# A helical minibinder against a Cellulomonas HD domain-containing protein

The starting design was a 66-residue minibinder that lay with its first and third helices against an HD domain-containing protein from Cellulomonas. All structures and binding outcomes here were computed, and none was measured in an assay.

Starting design: SERKRELYLELRAIARDTLDRLPRTDDREEIIRIAEAAIERVSRIDHPDAPYMIQFYRRVIEAARA

Target: MPLPDLREAGALHDLGVIRTDQLPDLAARWLAADVVDSEAVRLLAGHARQDPEAIERLMRDALHEAQVEPLQGPSAAREVVLEHVSARWRLDHDTRGAVALLARLGESRPDLHLDEFIGLDDEWTGGWGRLAREVEAAAETTLSRSLPGS

In silico complex, binder last:
Amino acid sequence: MPLPDLREAGALHDLGVIRTDQLPDLAARWLAADVVDSEAVRLLAGHARQDPEAIERLMRDALHEAQVEPLQGPSAAREVVLEHVSARWRLDHDTRGAVALLARLGESRPDLHLDEFIGLDDEWTGGWGRLAREVEAAAETTLSRSLPGS
Amino acid sequence: SERKRELYLELRAIARDTLDRLPRTDDREEIIRIAEAAIERVSRIDHPDAPYMIQFYRRVIEAARA
Repeated sequence: MPLPDLREAGALHDLGVIRTDQLPDLAARWLAADVVDSEAVRLLAGHARQDPEAIERLMRDALHEAQVEPLQGPSAAREVVLEHVSARWRLDHDTRGAVALLARLGESRPDLHLDEFIGLDDEWTGGWGRLAREVEAAAETTLSRSLPGS
Repeated sequence: SERKRELYLELRAIARDTLDRLPRTDDREEIIRIAEAAIERVSRIDHPDAPYMIQFYRRVIEAARA
């Protein structure tokens, strides 16, 4: 998983791109990289993953202690999502999983304008449209285009 | 745009209806009729995915004729 900063991680978690059980490992990575250090981040890094309510409280505390401001509007959220998911994809090469995640988000958040991924996921799942090989190639092209400097 | 999304949802509705009907028959002529009707419905929708759906239904017709 790529290493987002605290503000990006908060937004990605709110959008369901980062799961609650992934937050303790993320906090440990922030401490190891010496980029974020606070009491809440230290507690989060050491927390057992079996208590999601506590993990979520510690994440809120970490954001509050860092005085993190929310992302401004759906364009910023879209950019953070696409950069993170594409970076994850370049590391794990899971094209199907990346498209499925973005399609789910496109269904729940029309304001992020992710309809292209809804279409790709539908072709894969429903079997209507292009051949599976062609859908995969189109998805790889689309994910590659979503990153700056791609 | 919201209009482009609305048109896509119409395409999805056609696809779901058609894919539900196709497995219920092994009659080649019925398969062709279902696919041809789908092509006609899809051709009225100005959306970038429409050509991909039309090519899919053409492959269905070709397979039914073989």

On binder helix 1, Arg5, Tyr8 and Arg12 faced the target's acidic Glu107, Asp115 and Asp122. The binder's Ala15 and Leu19, with Met53 and Phe56 from helix 3, gathered around Trp128 in a target loop. Each step altered the working design, meaning the best so far, and was compared with it.

## The acidic patch

Step 1 changed binder Arg12, which formed salt bridges with target Glu107 and Asp122, to Ala. The variant was predicted to bind far worse and was dropped. No reliable bound arrangement emerged, probably because a methyl group could neither reach the carboxylates nor balance their charge.

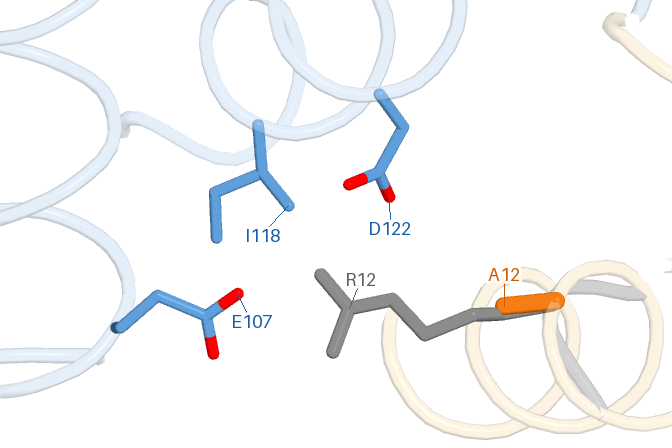
Arg12 to Ala, overlaid on the earlier pose, with the old side chain gray, the new one orange and target Glu107, Ile118 and Asp122 blue. These views use one predicted model apiece and draw its polar contacts as dashes; the discussion ignores those that don't recur across predictions.

Step 2 changed binder Ala37 to Ser and Asp49 to Phe. Ala37, on helix 2, had no lasting target contact, while Asp49, on helix 3, sat near target Glu123. In silico, the pair raised affinity, and both were kept. Phe49 rested against target Glu116, Gly119, Leu120 and Glu123, and binder Arg59 gained contact with target Leu131. Trading charge repulsion for packing was the likely benefit, although Ser37, still without steady contact, was not tested separately.

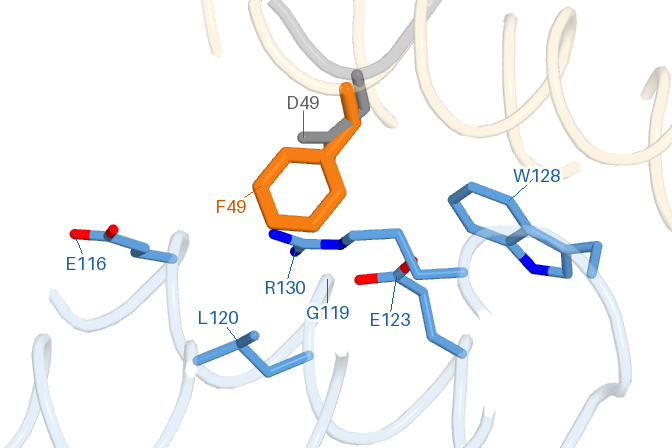
Asp49 to Phe beside target Glu116, Gly119, Leu120 and Glu123.

## The target loop and its neighboring helices

Step 3 changed Gln55 to Met and Phe56 to Tyr on binder helix 3. Gln55 grazed target Arg130 and Glu134, and Phe56 lay against Gly127, Trp128 and Gly129 of the target loop. With both present, predicted binding appeared greatly diminished, and neither was kept. The binder's placement became uncertain. A hydroxyl may have fitted poorly against the loop, but either substitution could have been responsible.

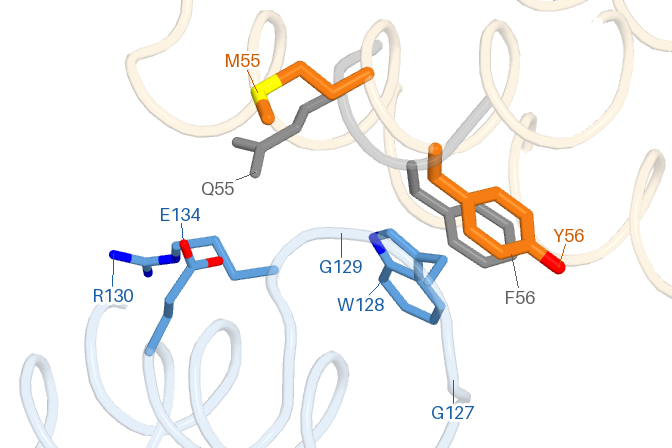
Gln55 to Met and Phe56 to Tyr near target Trp128, Arg130 and Glu134.

Step 4 changed binder Arg5 to Ser and Met53 to Val. Arg5 hydrogen-bonded to the backbone of target Gly106, lay against Pro110 and formed a salt bridge with Asp115; Met53 touched target Trp128. The modelled association deteriorated sharply, and the pair was discarded. No convincing complex remained. Serine lacks arginine's reach and charge, and branched valine suits helices poorly, so both may have contributed.

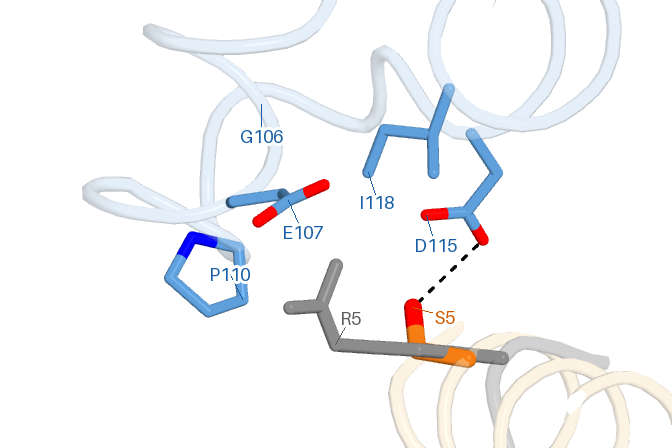
Arg5 to Ser near target Gly106, Pro110 and Asp115.

Step 5 changed binder Tyr8 to Phe and Phe49 to Met. Tyr8 touched target Gly119 and hydrogen-bonded to Asp122, while Phe49 covered the same target helix. The prediction was that, so altered, the binder would bind far worse, and the working design stood. The variant found no definite position, perhaps through losing the hydrogen-bonding hydroxyl, the flat ring at 49, or both.

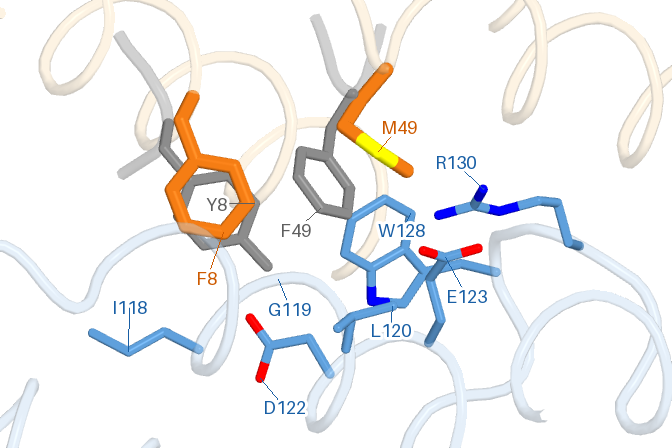
Tyr8 to Phe and Phe49 to Met near target Gly119, Asp122 and Glu123.

Step 6 changed binder Arg5 to Val and Arg59 to Lys. Arg5 paired with target Asp115, and Arg59, on helix 3, hydrogen-bonded to the backbone of target Gly129 and touched Leu131. This variant was computed to bind much worse and was set aside. It could not be placed reliably. Shorter side chains may have given up backbone hydrogen bonds at both ends of the interface.

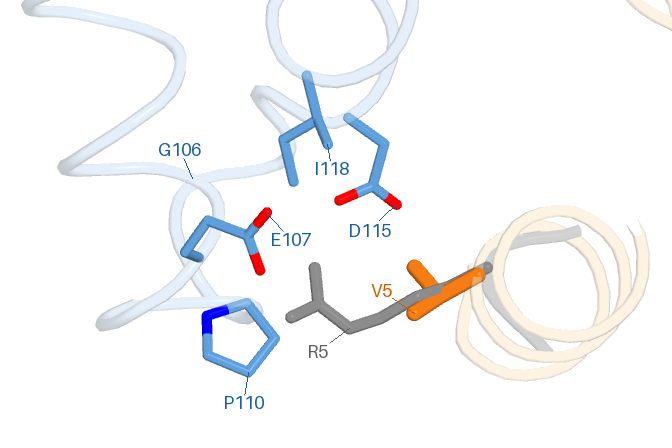
Arg5 to Val, overlaid on the earlier pose, near target Gly106, Pro110 and Asp115.

Step 7 changed binder Arg5 to Ile and Phe49 to Tyr, residues that met the target around Asp115 and Leu120 respectively. In silico, affinity fell steeply, and both were rejected. The bound geometry was unresolved. Isoleucine could not supply a salt bridge, and tyrosine's hydroxyl may have been awkward to bury, but their effects were not separated.

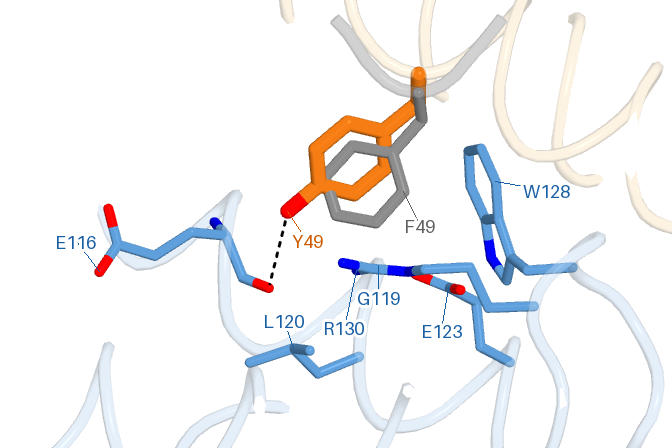
Phe49 to Tyr beside target Glu116, Gly119, Leu120 and Glu123.

Step 8 changed binder Ser1 to Arg and Phe56 to Tyr. Ser1, at the chain's tip, only brushed target Asp115, whereas Phe56 lay on the target loop. With these substitutions present, computed binding appeared much weaker, and neither was retained. No dependable complex emerged. Since step 3 shared Tyr56, suspicion fell on its hydroxyl, though it was never tried alone.

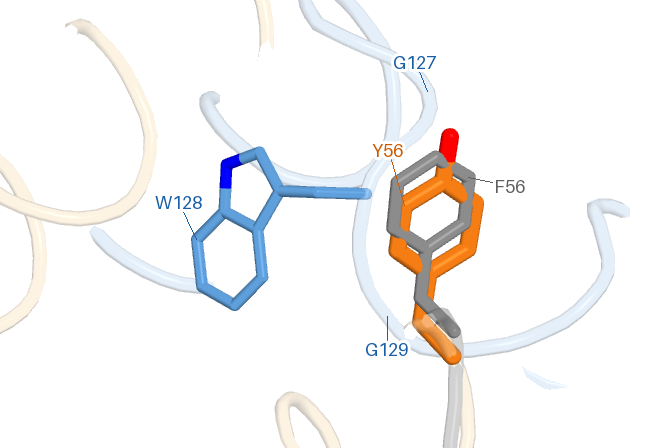
Phe56 to Tyr beside target Gly127, Trp128 and Gly129.

## Helix 3 beside target Trp128 and Arg130

Step 9 changed binder Phe49 to Ala and Tyr52 to His. Phe49 covered the target helix around Gly119, and Tyr52 leaned on target Arg130. The predicted association deteriorated greatly, so the working design was unchanged. The binder had no clear resting place, plausibly because the smaller side chains left too little packing surface.

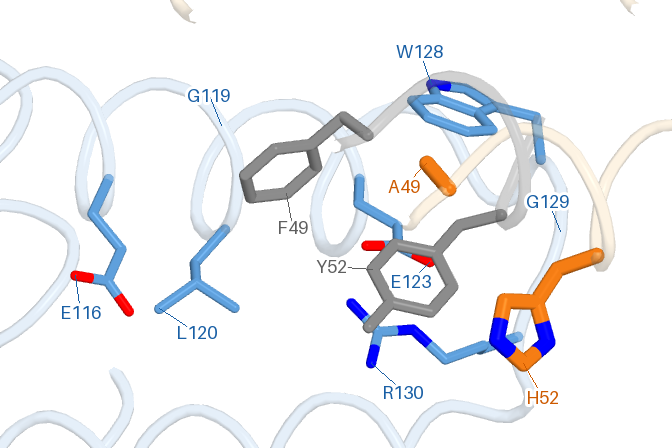
Phe49 to Ala and Tyr52 to His near target Gly119, Leu120, Glu123 and Arg130.

Step 10 changed binder Met53, which touched target Trp128, to Ala. With this substitution made, the binder was expected to bind better, and Ala53 was carried forward. It still touched Trp128, so the contacts alone did not explain the gain. A small, helix-favoring residue may have let the tryptophan settle without immobilizing a flexible methionine.

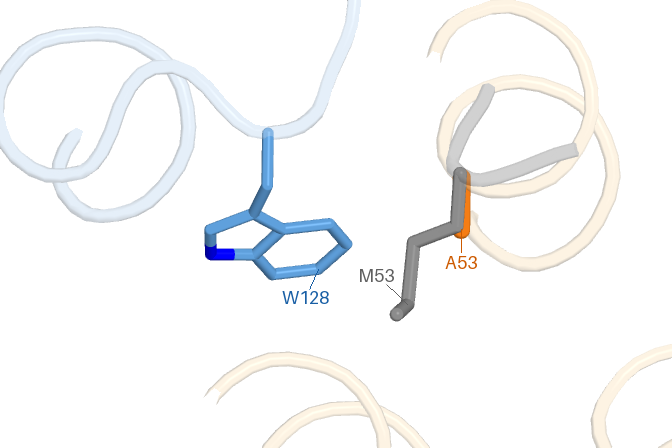
Met53 to Ala beside target Trp128.

Step 11 changed binder Tyr52, the ring against target Arg130, to Glu. The variant was predicted to bind far worse and was abandoned. No trustworthy arrangement was found. Although glutamate can pair with arginine, it probably sacrificed ring packing and brought negative charge toward an already acidic surface.

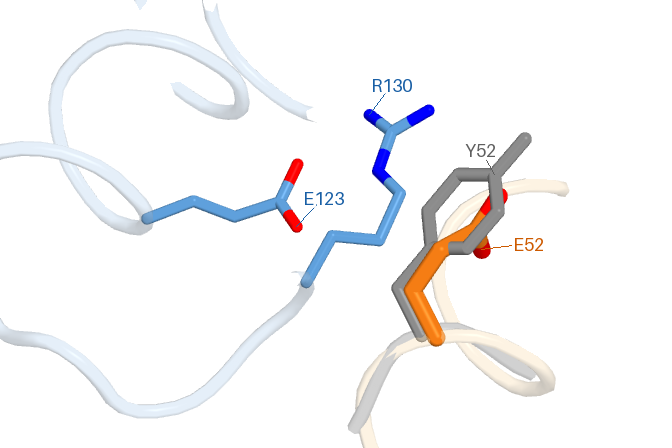
Tyr52 to Glu, overlaid on the earlier pose, near target Glu123 and Arg130.

Step 12 changed the same binder Tyr52, still against target Arg130, to His. In silico, affinity was about the same, and Tyr52 stayed. His52 preserved the Arg130 contact, and binder Gln55 gained a hydrogen bond to target Glu134. A flat ring apparently sufficed here. This pointed to Ala49 as the trouble in step 9, although position 53 had since changed.

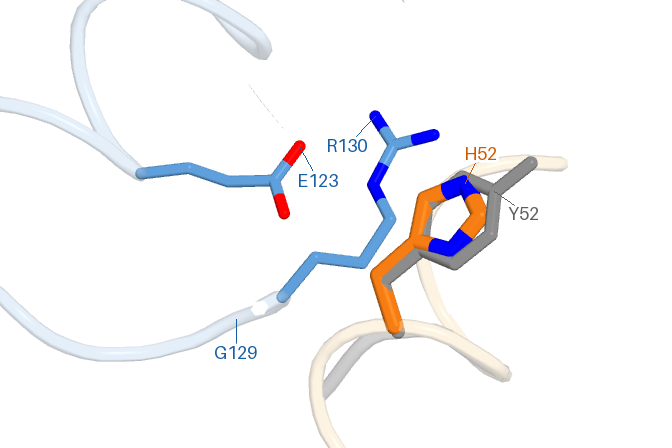
Tyr52 to His near target Glu123, Gly129 and Arg130.

## Along helix 1

Step 13 changed binder Leu9 to Phe on helix 1 and Tyr57 to Phe on helix 3. Neither old residue touched the target consistently. In their replacements' presence, modelled binding appeared enhanced, and both joined the working design. Phe9 reached target Ile118, as did binder Tyr8, while Phe57 made no steady contact. The broader hydrophobic patch was a likely cause, but Phe57 might have helped through the binder's own fold.

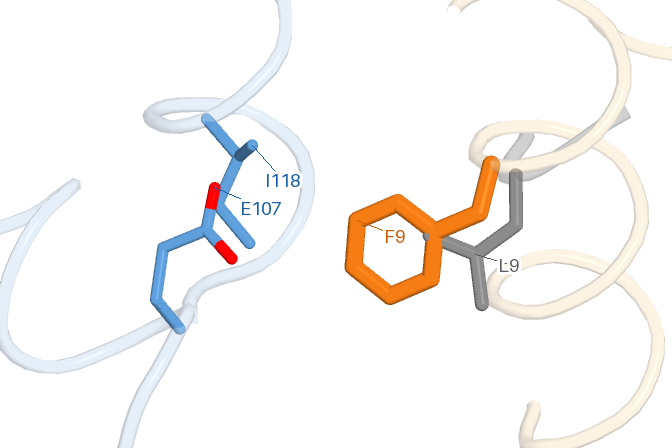
Leu9 to Phe near target Glu107 and Ile118.

Step 14 changed binder Arg12, the partner of target Glu107 and Asp122, to Tyr. The computed association deteriorated severely, and Arg12 remained. The variant lacked a well-defined binding position. Taken with the alanine of step 1, this suggested that the site needed positive charge, for which bulk and a hydroxyl were no substitute.

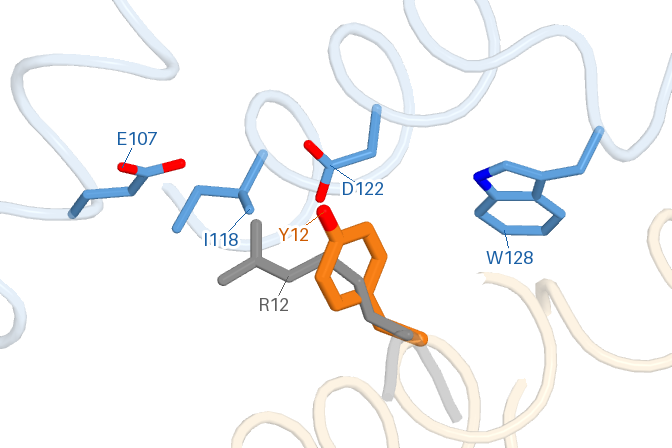
Arg12 to Tyr near target Glu107, Ile118, Asp122 and Trp128.

Step 15 changed binder Leu11 to Pro and Ala15 to Arg, both at positions touching target Trp128. So altered, the binder was expected to bind far worse, and the pair was dropped. No credible complex was obtained. Proline could have disrupted helix 1, and arginine could have crowded the tryptophan.

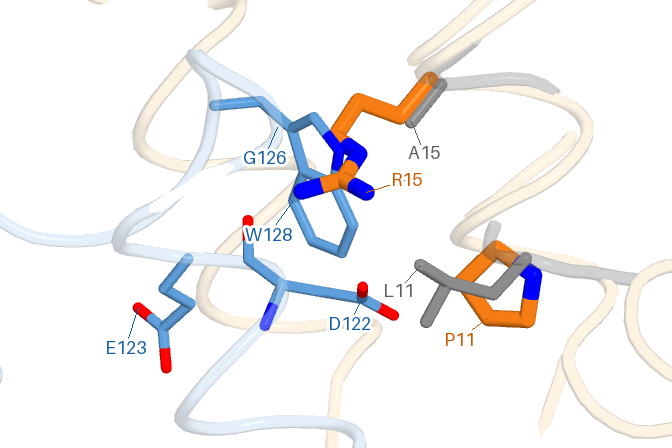
Leu11 to Pro and Ala15 to Arg, overlaid on the earlier pose, near target Asp122, Gly126 and Trp128.

Step 16 changed binder Arg5 to Lys. Arg5 by then hydrogen-bonded to the backbones of target Gly106 and Glu107, besides meeting Pro110 and Asp115. The variant was predicted to bind far worse and was not kept. Lys5 held the Asp115 salt bridge but lost the backbone bonds and Pro110, and binder Tyr8 and Phe9 lost target Ile118. Charge alone seemed insufficient: arginine's broad guanidinium group probably helped position this end of the helix.

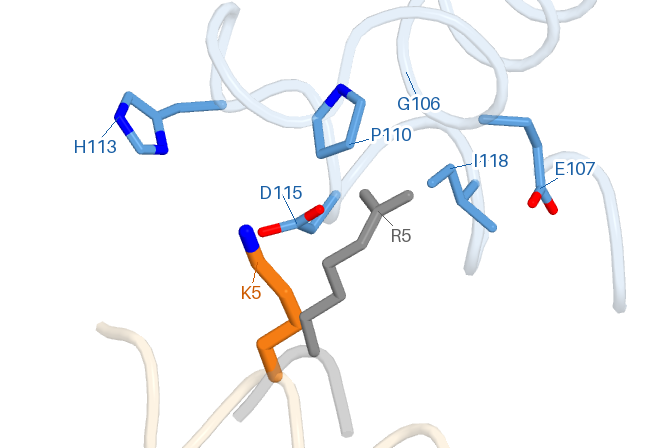
Arg5 to Lys near target Gly106, Glu107, Pro110, Asp115 and Ile118.

## The whole interface

The best design came from step 13 and carried Ala37 to Ser, Asp49 to Phe, Met53 to Ala, Leu9 to Phe and Tyr57 to Phe. It was predicted to bind far better than the start, with a confidently modelled interface.

Final design: SERKRELYFELRAIARDTLDRLPRTDDREEIIRIAESAIERVSRIDHPFAPYAIQFFRRVIEAARA

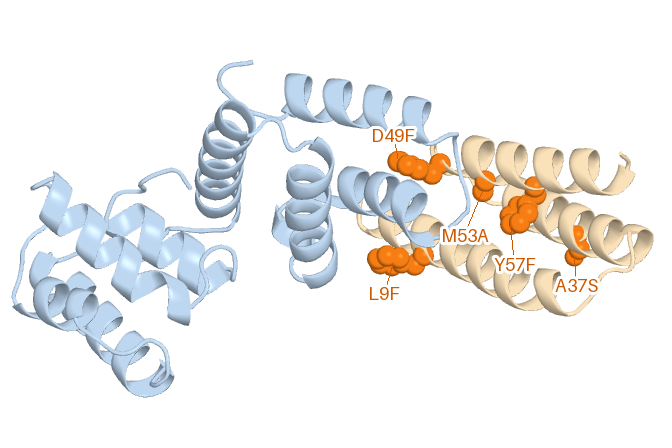
The final complex, with the target pale blue, the binder pale orange and side chains that differ from the start as orange spheres.

Against this target, the predictions favored arginine at binder positions 5 and 12, the first engaging target Asp115 and nearby backbone, the second bridging Glu107 and Asp122. They favored aromatic binder residues over the target helix around Ile118 and Gly119: Tyr8, which also bonded to Asp122, Phe9 and Phe49, though these were varied only in paired substitutions.

Around target Trp128, the favored binder surface combined small Ala15 and Ala53 with hydrophobic Leu11, Leu19 and Phe56. Tyrosine or histidine at binder position 52 suited target Arg130, and binder Arg59 held the target loop's backbone.

The predictions argued against replacing Arg5, even with lysine, removing the charge at 12, or putting an acid at 52. Less certainly, they also disfavored an acid or loss of the ring at 49, tyrosine at 56, and proline or added bulk where helix 1 met the target's tryptophan.